Biochemist: One phenylalanine catches my eye, near the tail end of a 65-residue minibinder, where it sits in a mixed pocket of greasy and polar residues. The target is the prespore-specific protein from Dictyosteliales, or perhaps one domain of it. The structures are predicted, and the binding labels come from scoring their interfaces, so nothing here is measured.
Target sequence: MLTFKQLKETEKDFTVDENKFRVAPSNETLMETVKNLEAKNHRVSVVENEADALNLLLNEIPKGSEVMCASSCTIDEIGFKKIYFSDDSPFVNVHKKILALPADKQADARKDALTSQYFLSSVTAISKTGNVYVADASGTRVGGFTAAKNLIIVSGYNKIVDSDELAVQRTEQFCLPCESVRARWAYKVPGSMIQNLLGMKHGAPNKHHIILIKKLLGY
Starting binder, our first reference: SEEDAEDAADLNAAEQLGSKEEVIEAFKQKFERLKKRHSEKYAAKRTRELILMYLYQVTEINFAD

Modelled complex:
Amino acid sequence: MLTFKQLKETEKDFTVDENKFRVAPSNETLMETVKNLEAKNHRVSVVENEADALNLLLNEIPKGSEVMCASSCTIDEIGFKKIYFSDDSPFVNVHKKILALPADKQADARKDALTSQYFLSSVTAISKTGNVYVADASGTRVGGFTAAKNLIIVSGYNKIVDSDELAVQRTEQFCLPCESVRARWAYKVPGSMIQNLLGMKHGAPNKHHIILIKKLLGY
Amino acid sequence: SEEDAEDAADLNAAEQLGSKEEVIEAFKQKFERLKKRHSEKYAAKRTRELILMYLYQVTEINFAD
């Protein structure tokens, strides 16, 4: 998967407001965001780097658990994909199970995977007010967010914005353009689209976990 | 690692190829490079893992973060 740096190199006329939407928050904004997330029953762990995030993620998920992982530049950048697809993986890779089915069975199996024991994803924005935003083009990310037995969100702190209005703007004016570069690069289509945009207003601390990394990761 | 970065670059290159024949050839060449650098057993295992990552990336496009 292309990194943010690589996707900018792929399309030389491509521009997004990274100084607005891909920056480290102040410590005060970070602390307020975590406080507001926790007040809304999100369980939050703040870690310093990619290795700490990966170790926390690997320890959170019981060995032998069924894991569905939504495509994520952030989750790739912490090194999870290599472990997840290894023959020595401690987890049941739901994508491998789907790919082993006959081709005409795979679409329904992808829908069934939305209720997996663990669903892993990043997000398009986190508002300082304690709301989490995610988008998809086909329902396979929003579906997992709402229907999985356990949800683990992995995000760099570059996703934090001051308001819910800015979170929608980040999704539409930053994440969508970035994803559209990848869509043109990989599939030779004009761009991506937002079919669904989810604002998750409250967590369930026994089912939801946000791993927040003090790094610029993904888009 | 340098090898992890090379694997990621090879996945990106495979994802951009326009035909199954080109993709198959790219992974055959990757297998031979890994075999020369390591062993046949390692090359078979790692190439299979990379093919599965490739199939994941091209068959399940979600709005990435």
């Amino acid at each position: 998967m292309l990194t943010f740096k690589q996707l900018k190199e792929t399309e030389k006329d491509f521009t997004v407001d990274e100084n607005k939407f891909r920056v480290a928050p102040s410590n005060e904004t970070l602390m307020e965001t975590v406080k507001n997330l926790e007040a809304k029953n999100h369980r939050v762990s703040v870690v310093e780097n990619e290795a700490d995030a990966l170790n926390l993620l690997l320890n959170e998920i019981p060995k032998g658990s069924e894991v569905m992982c939504a495509s994520s530049c952030t989750i790739d950048e912490i090194g999870f994909k290599k472990i997840y697809f290894s023959d020595d993986s401690p987890f049941v890779n739901v994508h491998k199970k789907i790919l082993a089915l006959p081709a005409d069975k795979q679409a329904d199996a992808r829908k069934d995977a939305l209720t997996s024991q663990y669903f892993l994803s990043s997000v398009t924005a986190i508002s300082k007010t304690g709301n989490v935003y995610v988008a998809d083009a086909s329902g396979t990310r929003v579906g997992g967010f709402t229907a999985a037995k356990n949800l683990i969100i992995v995000s760099g702190y570059n996703k934090i914005v001051d308001s819910d209005e800015l979170a929608v703007q980040r999704t539409e004016q930053f994440c969508l353009p970035c994803e559209s570069v990848r869509a043109r690069w990989a599939y030779k289509v004009p761009g991506s689209m937002i079919q669904n945009l989810l604002g998750m207003k409250h967590g369930a601390p026994n089912k939801h976990h946000i791993i927040l990394i003090k790094k610029l990761l993904g888009y | 690692s340098e090898e992890d970065a090379e694997d990621a670059a090879d996945l990106n290159a495979a994802e951009q190829l326009g035909s199954k024949e080109e993709v198959i050839e790219a992974f055959k060449q990757k297998f031979e490079r890994l075999k020369k650098r390591h062993s046949e057993k390692y090359a078979a295992k790692r190439t299979r893992e990379l093919i599965l990552m490739y199939l994941y990336q091209v068959t399940e496009i979600n709005f990435a973060d």
The phenylalanine is the binder's F63, in the loop after helix 3. What happens with F63W, made together with Y56L on helix 3?

Structural biologist: The predicted effect is neutral, so the reference stays as it is. F63 packs against the target's T124, A135, D136, C175, L176, E179 and I194. W63 keeps all of these and adds A137, plus hydrogen bonds to S192 and the backbone of M193. L56 still packs on F85 and H95 but loses the tyrosine's hydrogen bonds to the backbone of C69 and S71. Gains at one position may offset losses at the other, though the pair cannot show that.

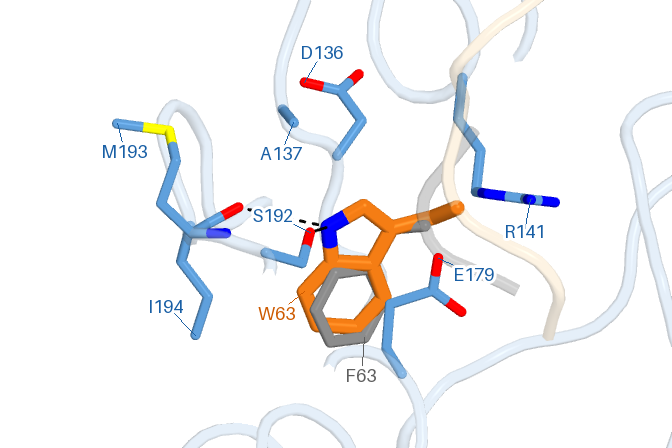
Close-up of F63W, with the old side chain in gray, the new one in orange and the target's D136, A137, R141, E179, S192, M193 and I194 in blue. Only one of the repeated predictions is pictured each time, with dashes for its possible hydrogen bonds; a bond that most other predictions lack is treated as absent in the text.

Biochemist: Next is helix 1, with D4Y and N12G in one design.

Structural biologist: This pair is predicted to impair binding severely, and it is not kept. In the reference, D4 forms a salt bridge with the target's K82, while N12 hydrogen-bonds to the backbone of M1 and packs on W185. The variant's complex isn't predicted reliably, so it has no new contacts to read. Tyrosine lacks aspartate's charge and glycine has no side chain, so both anchors are probably lost, but their shares can't be separated.

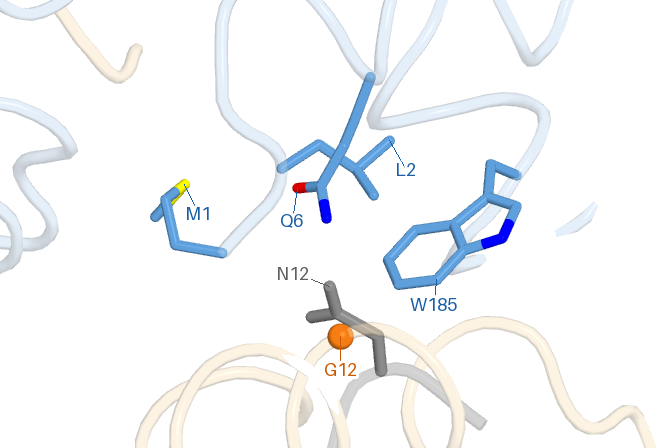
Close-up of N12G, with the target's M1, L2, Q6 and W185.

Biochemist: Back to the tail loop, for N62D with D65N.

Structural biologist: Predicted binding is stronger, and this design becomes the reference. N62 hydrogen-bonds to the target's T140. D62 reaches S138 and T140 as well as the backbone of A137 and S138, despite sitting near the like-charged D136. D65 gives up a salt bridge with K159, and N65 instead hydrogen-bonds to the backbone of V123 and pairs with T74 through its own backbone. The richer bonding at 62 may outweigh the lost charge pair, but the two substitutions come together.

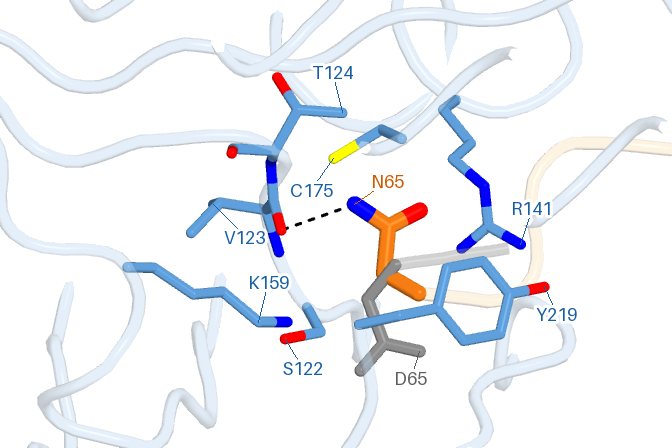
Close-up of D65N, with the target's S122, V123, T124, R141, K159, C175 and Y219.

Biochemist: What about E60D alone, at the start of that loop?

Structural biologist: It is predicted to boost binding by a large margin, and it becomes the reference. E60 packs on the target's H95 and forms a salt bridge with R110. D60 keeps H95, swaps its charge partner to R141, and adds packing on S71 and a hydrogen bond to that residue's backbone. The charge is the same, so the shorter side chain probably suits this spot better.

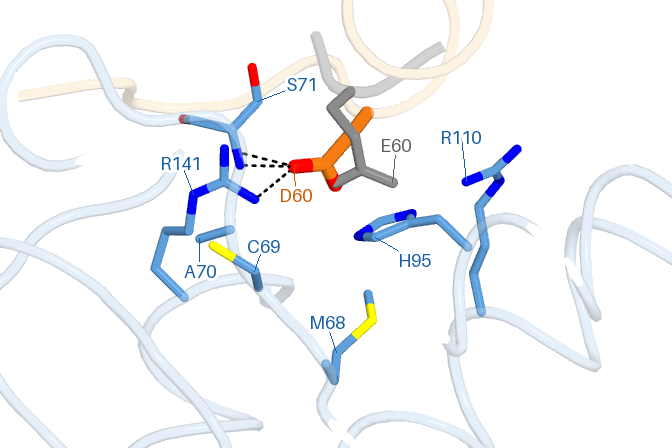
Close-up of E60D, with the target's M68, C69, A70, S71, H95, R110 and R141.

Biochemist: And V58T, on helix 3?

Structural biologist: Predicted binding is essentially unchanged, and the reference stands. V58 only grazes the target's Y187, and T58 does the same. With so little contact, swapping a small greasy side chain for a small polar one probably has little to act on.

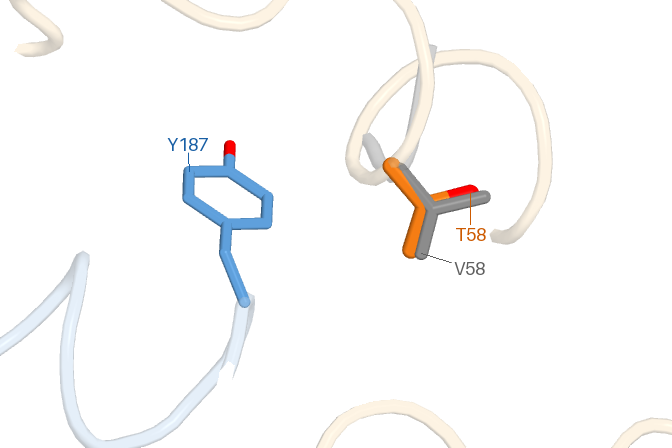
Close-up of V58T, with the target's Y187.

Biochemist: On helix 1, E15Y puts an aromatic ring where there was a charge.

Structural biologist: It is expected to hurt, so E15 stays. Both E15 and Y15 pack on the target's W185, so the direct contact survives. The losses are nearby: N12 no longer packs on M1 and L2, and the backbone of Q16 drops its hydrogen bond to K188. The bulkier side chain may disturb how this helix settles.

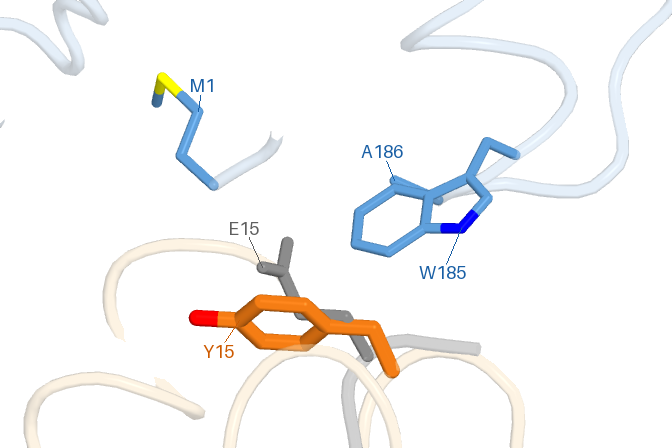
Close-up of E15Y, with the target's M1, W185 and A186.

Biochemist: Then D60W and F63H together, both in the tail loop.

Structural biologist: The predicted effect is strongly negative, and the reference is unchanged. W60 packs on the target's M68, S71, H95, R110 and T140 but cannot replace D60's salt bridge with R141. H63 gains hydrogen bonds to S192 and the backbone of M193, yet loses packing on T124, A135, C175 and L176. A lost charge and a more polar ring both plausibly contribute, in unknown proportion.

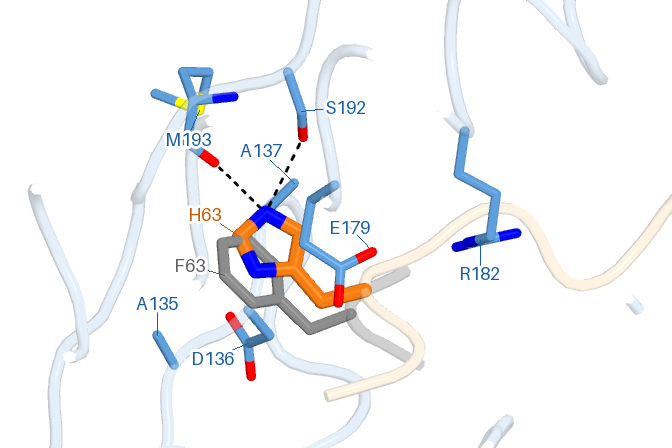
Close-up of F63H, with the target's A135, D136, A137, E179, R182, S192 and M193.

Biochemist: Position 58 again, now with V58Y.

Structural biologist: It is predicted to diminish binding, so V58 remains. Y58 does gain contact, packing on the target's A186 and Y187. Meanwhile N12 loses its packing on M1, L2 and W185. The large ring may be crowding its surroundings, so more contact at one position doesn't guarantee a better interface.

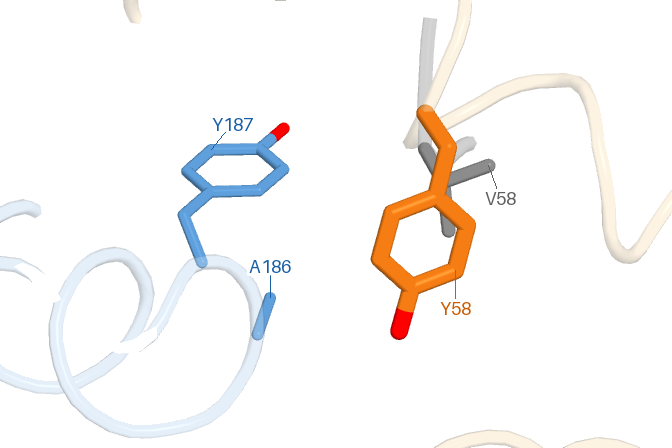
Close-up of V58Y, with the target's A186 and Y187.

Biochemist: How does Y56R with F63Q do?

Structural biologist: Predicted binding is far weaker, and neither substitution is kept. In the reference, Y56 hydrogen-bonds to the backbone of the target's C69, A70 and S71 and packs on S71, K81, F85 and H95, while F63 fills its pocket. No trustworthy placement emerges for the variant. Both aromatic rings are gone, and an arginine at 56 would bring positive charge close to K81, which may explain the drop.

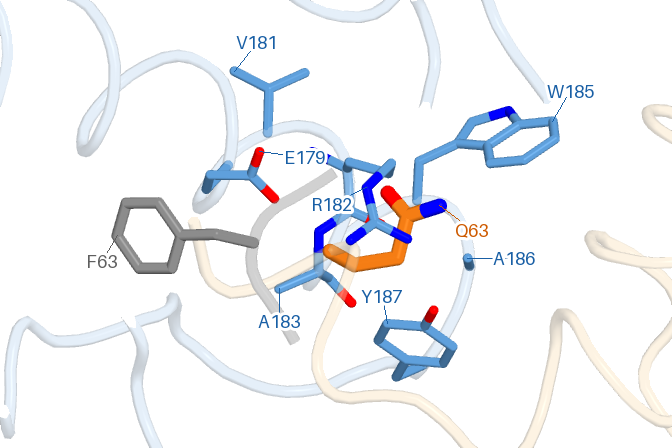
Close-up of F63Q, laid onto the earlier design's pose, with the target's E179, V181, R182, A183, W185, A186 and Y187.

Biochemist: Y56W keeps an aromatic there. It comes with N65V.

Structural biologist: The pair is predicted to impair binding, and the reference holds. W56 packs widely and hydrogen-bonds to the target's H95, but of the three backbone bonds only the one to C69 remains. V65 adds packing on C175 and Y219, while its backbone loses a hydrogen bond to E179. The lost bonds may matter, but the contacts don't settle which substitution is responsible.

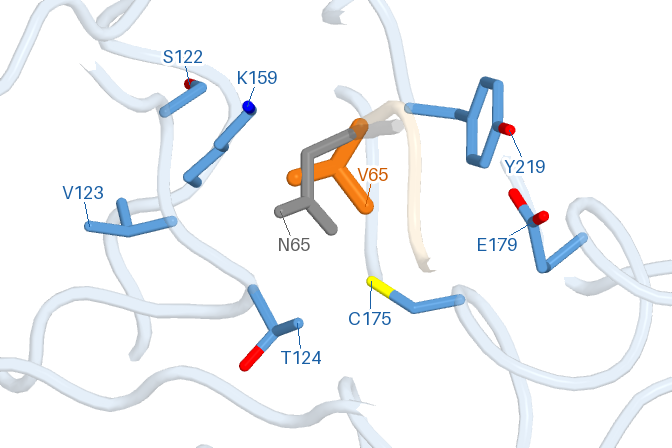
Close-up of N65V, with the target's S122, V123, T124, K159, C175, E179 and Y219.

Biochemist: Now L52F on helix 3, with F63L.

Structural biologist: This one is expected to hurt badly, and it is set aside. F52 keeps L52's packing on the target's F85 and K96 and adds L99. L63 holds on to only A135, L176 and E179, losing T124, D136, C175 and I194. Leucine is greasy but smaller than phenylalanine, so it may underfill the pocket, though F52 could also contribute.

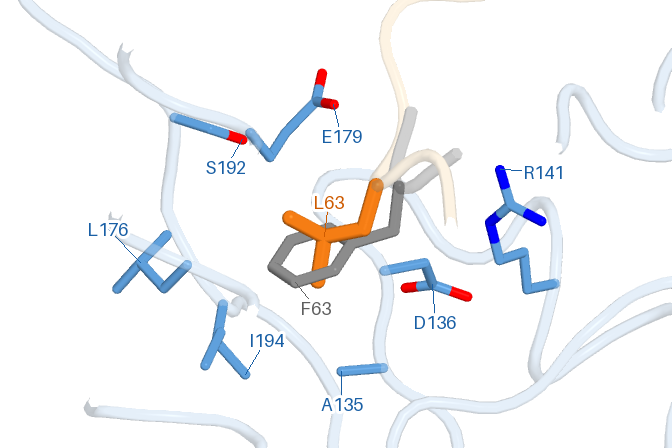
Close-up of F63L, with the target's A135, D136, R141, L176, E179, S192 and I194.

Biochemist: And Q16E on helix 1, paired with Y56K?

Structural biologist: Binding is predicted to be much weaker, so both are dropped. Q16 packs on the target's W185 in the reference, and Y56 makes the contacts already described. The variant's pose is too uncertain to interpret. K56 would lose the ring and put a positive charge near K81, a plausible problem, but the role of E16 stays unresolved.

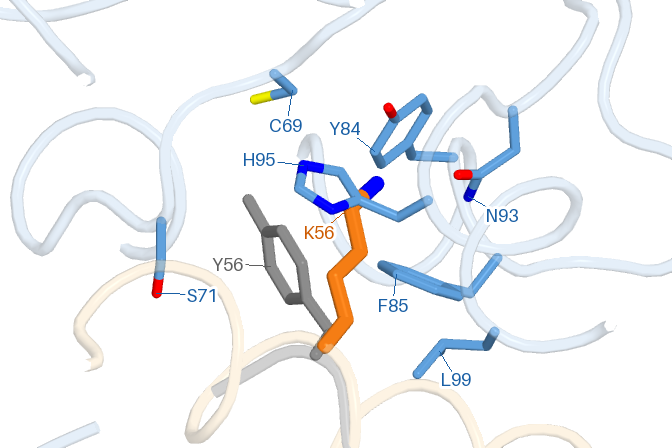
Close-up of Y56K, laid onto the earlier design's pose, with the target's C69, S71, Y84, F85, N93, H95 and L99.

Biochemist: Two lysines next: Q16K on helix 1 and I61K in the tail loop.

Structural biologist: The predicted effect is positive, and this design becomes the reference. K16 still packs on the target's W185, with its backbone bonded to K188, and K61 still packs on Y187. N12 gains hydrogen bonds to Q6 and the backbone of L2. Lysine's long carbon chain can lie against an aromatic ring, which fits the retained packing, but the contacts don't explain the gain or divide it.

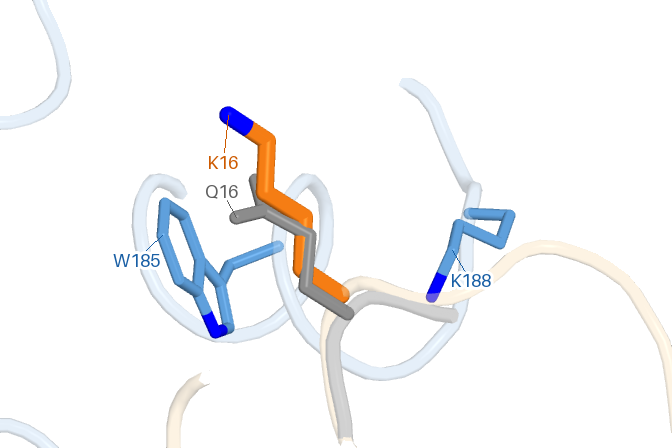
Close-up of Q16K, with the target's W185 and K188.

Biochemist: What does R46S do, on helix 3?

Structural biologist: It is predicted to weaken binding greatly, and R46 is retained. That is surprising, because R46 has only marginal contact with the target's K82. The variant has no dependable pose, and the contacts offer no explanation.

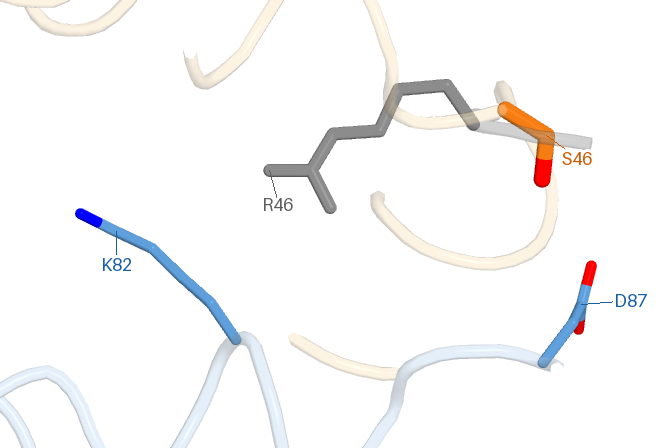
Close-up of R46S, with the target's K82 and D87.

Biochemist: And D62A with N65V?

Structural biologist: Predicted binding is much weaker, and the reference stays. D62 hydrogen-bonds to the target's S138 and T140 and to the backbone of A137, S138 and T140. A62 loses all of those, keeping only packing on R141 and its own backbone's bond to R182. V65 largely keeps N65's backbone bonds. Losing a polar, charged side chain at 62 is a likely cause, but N65V is present too.

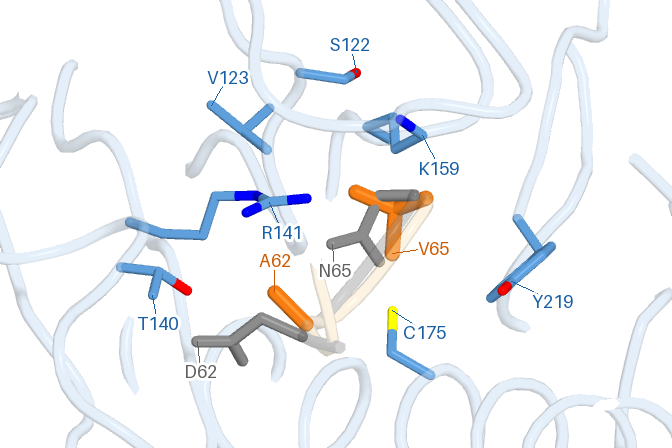
Close-up of N65V and D62A, with the target's S122, V123, T140, R141, K159, C175 and Y219.

Biochemist: So which design stands as the best?

Structural biologist: The one carrying Q16K, E60D, I61K, N62D and D65N, predicted to bind far better than the starting design.
Best design: SEEDAEDAADLNAAEKLGSKEEVIEAFKQKFERLKKRHSEKYAAKRTRELILMYLYQVTDKDFAN

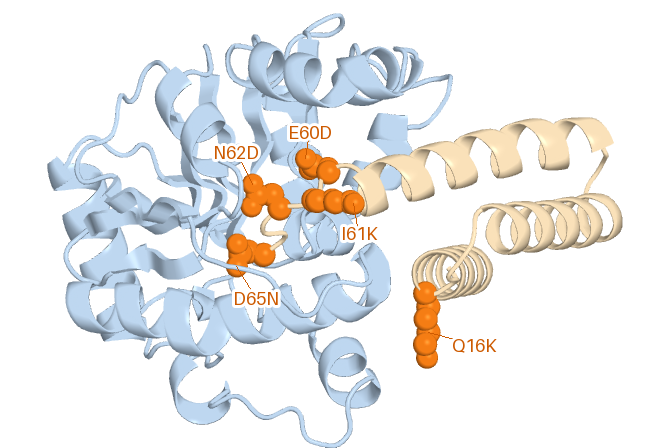
The whole complex, with the target in pale blue, the binder in pale orange and the side chains that differ from the start as orange spheres.

Biochemist: What does this target want from a binder, then?

Structural biologist: The predictions favor a tail loop that combines one large aromatic with well-placed acids. Position 63 wants a big, greasy ring: phenylalanine serves, tryptophan is tolerated alongside Y56L, and histidine, glutamine and leucine all appear in losing pairs. Position 60 gives the clearest lesson, since aspartate beats glutamate on its own, near R141 and S71. Aspartate also looks favorable at 62, facing S138 and T140, and asparagine at 65, though neither is isolated.

Biochemist: And the helices?

Structural biologist: At 56, tyrosine is the safest choice. Leucine passes in one pair, while arginine, lysine and tryptophan sit in pairs that lose. Lysines at 16 and 61 are favored together, beside W185 and Y187. Glutamate at 15 and arginine at 46 are best left alone, and 58 should stay small, as valine or threonine. D4 and N12 also look worth keeping, though they were only changed together. Avoid bulk at 15 and 58, and avoid trading the aromatics at 56 and 63 for polar or charged side chains.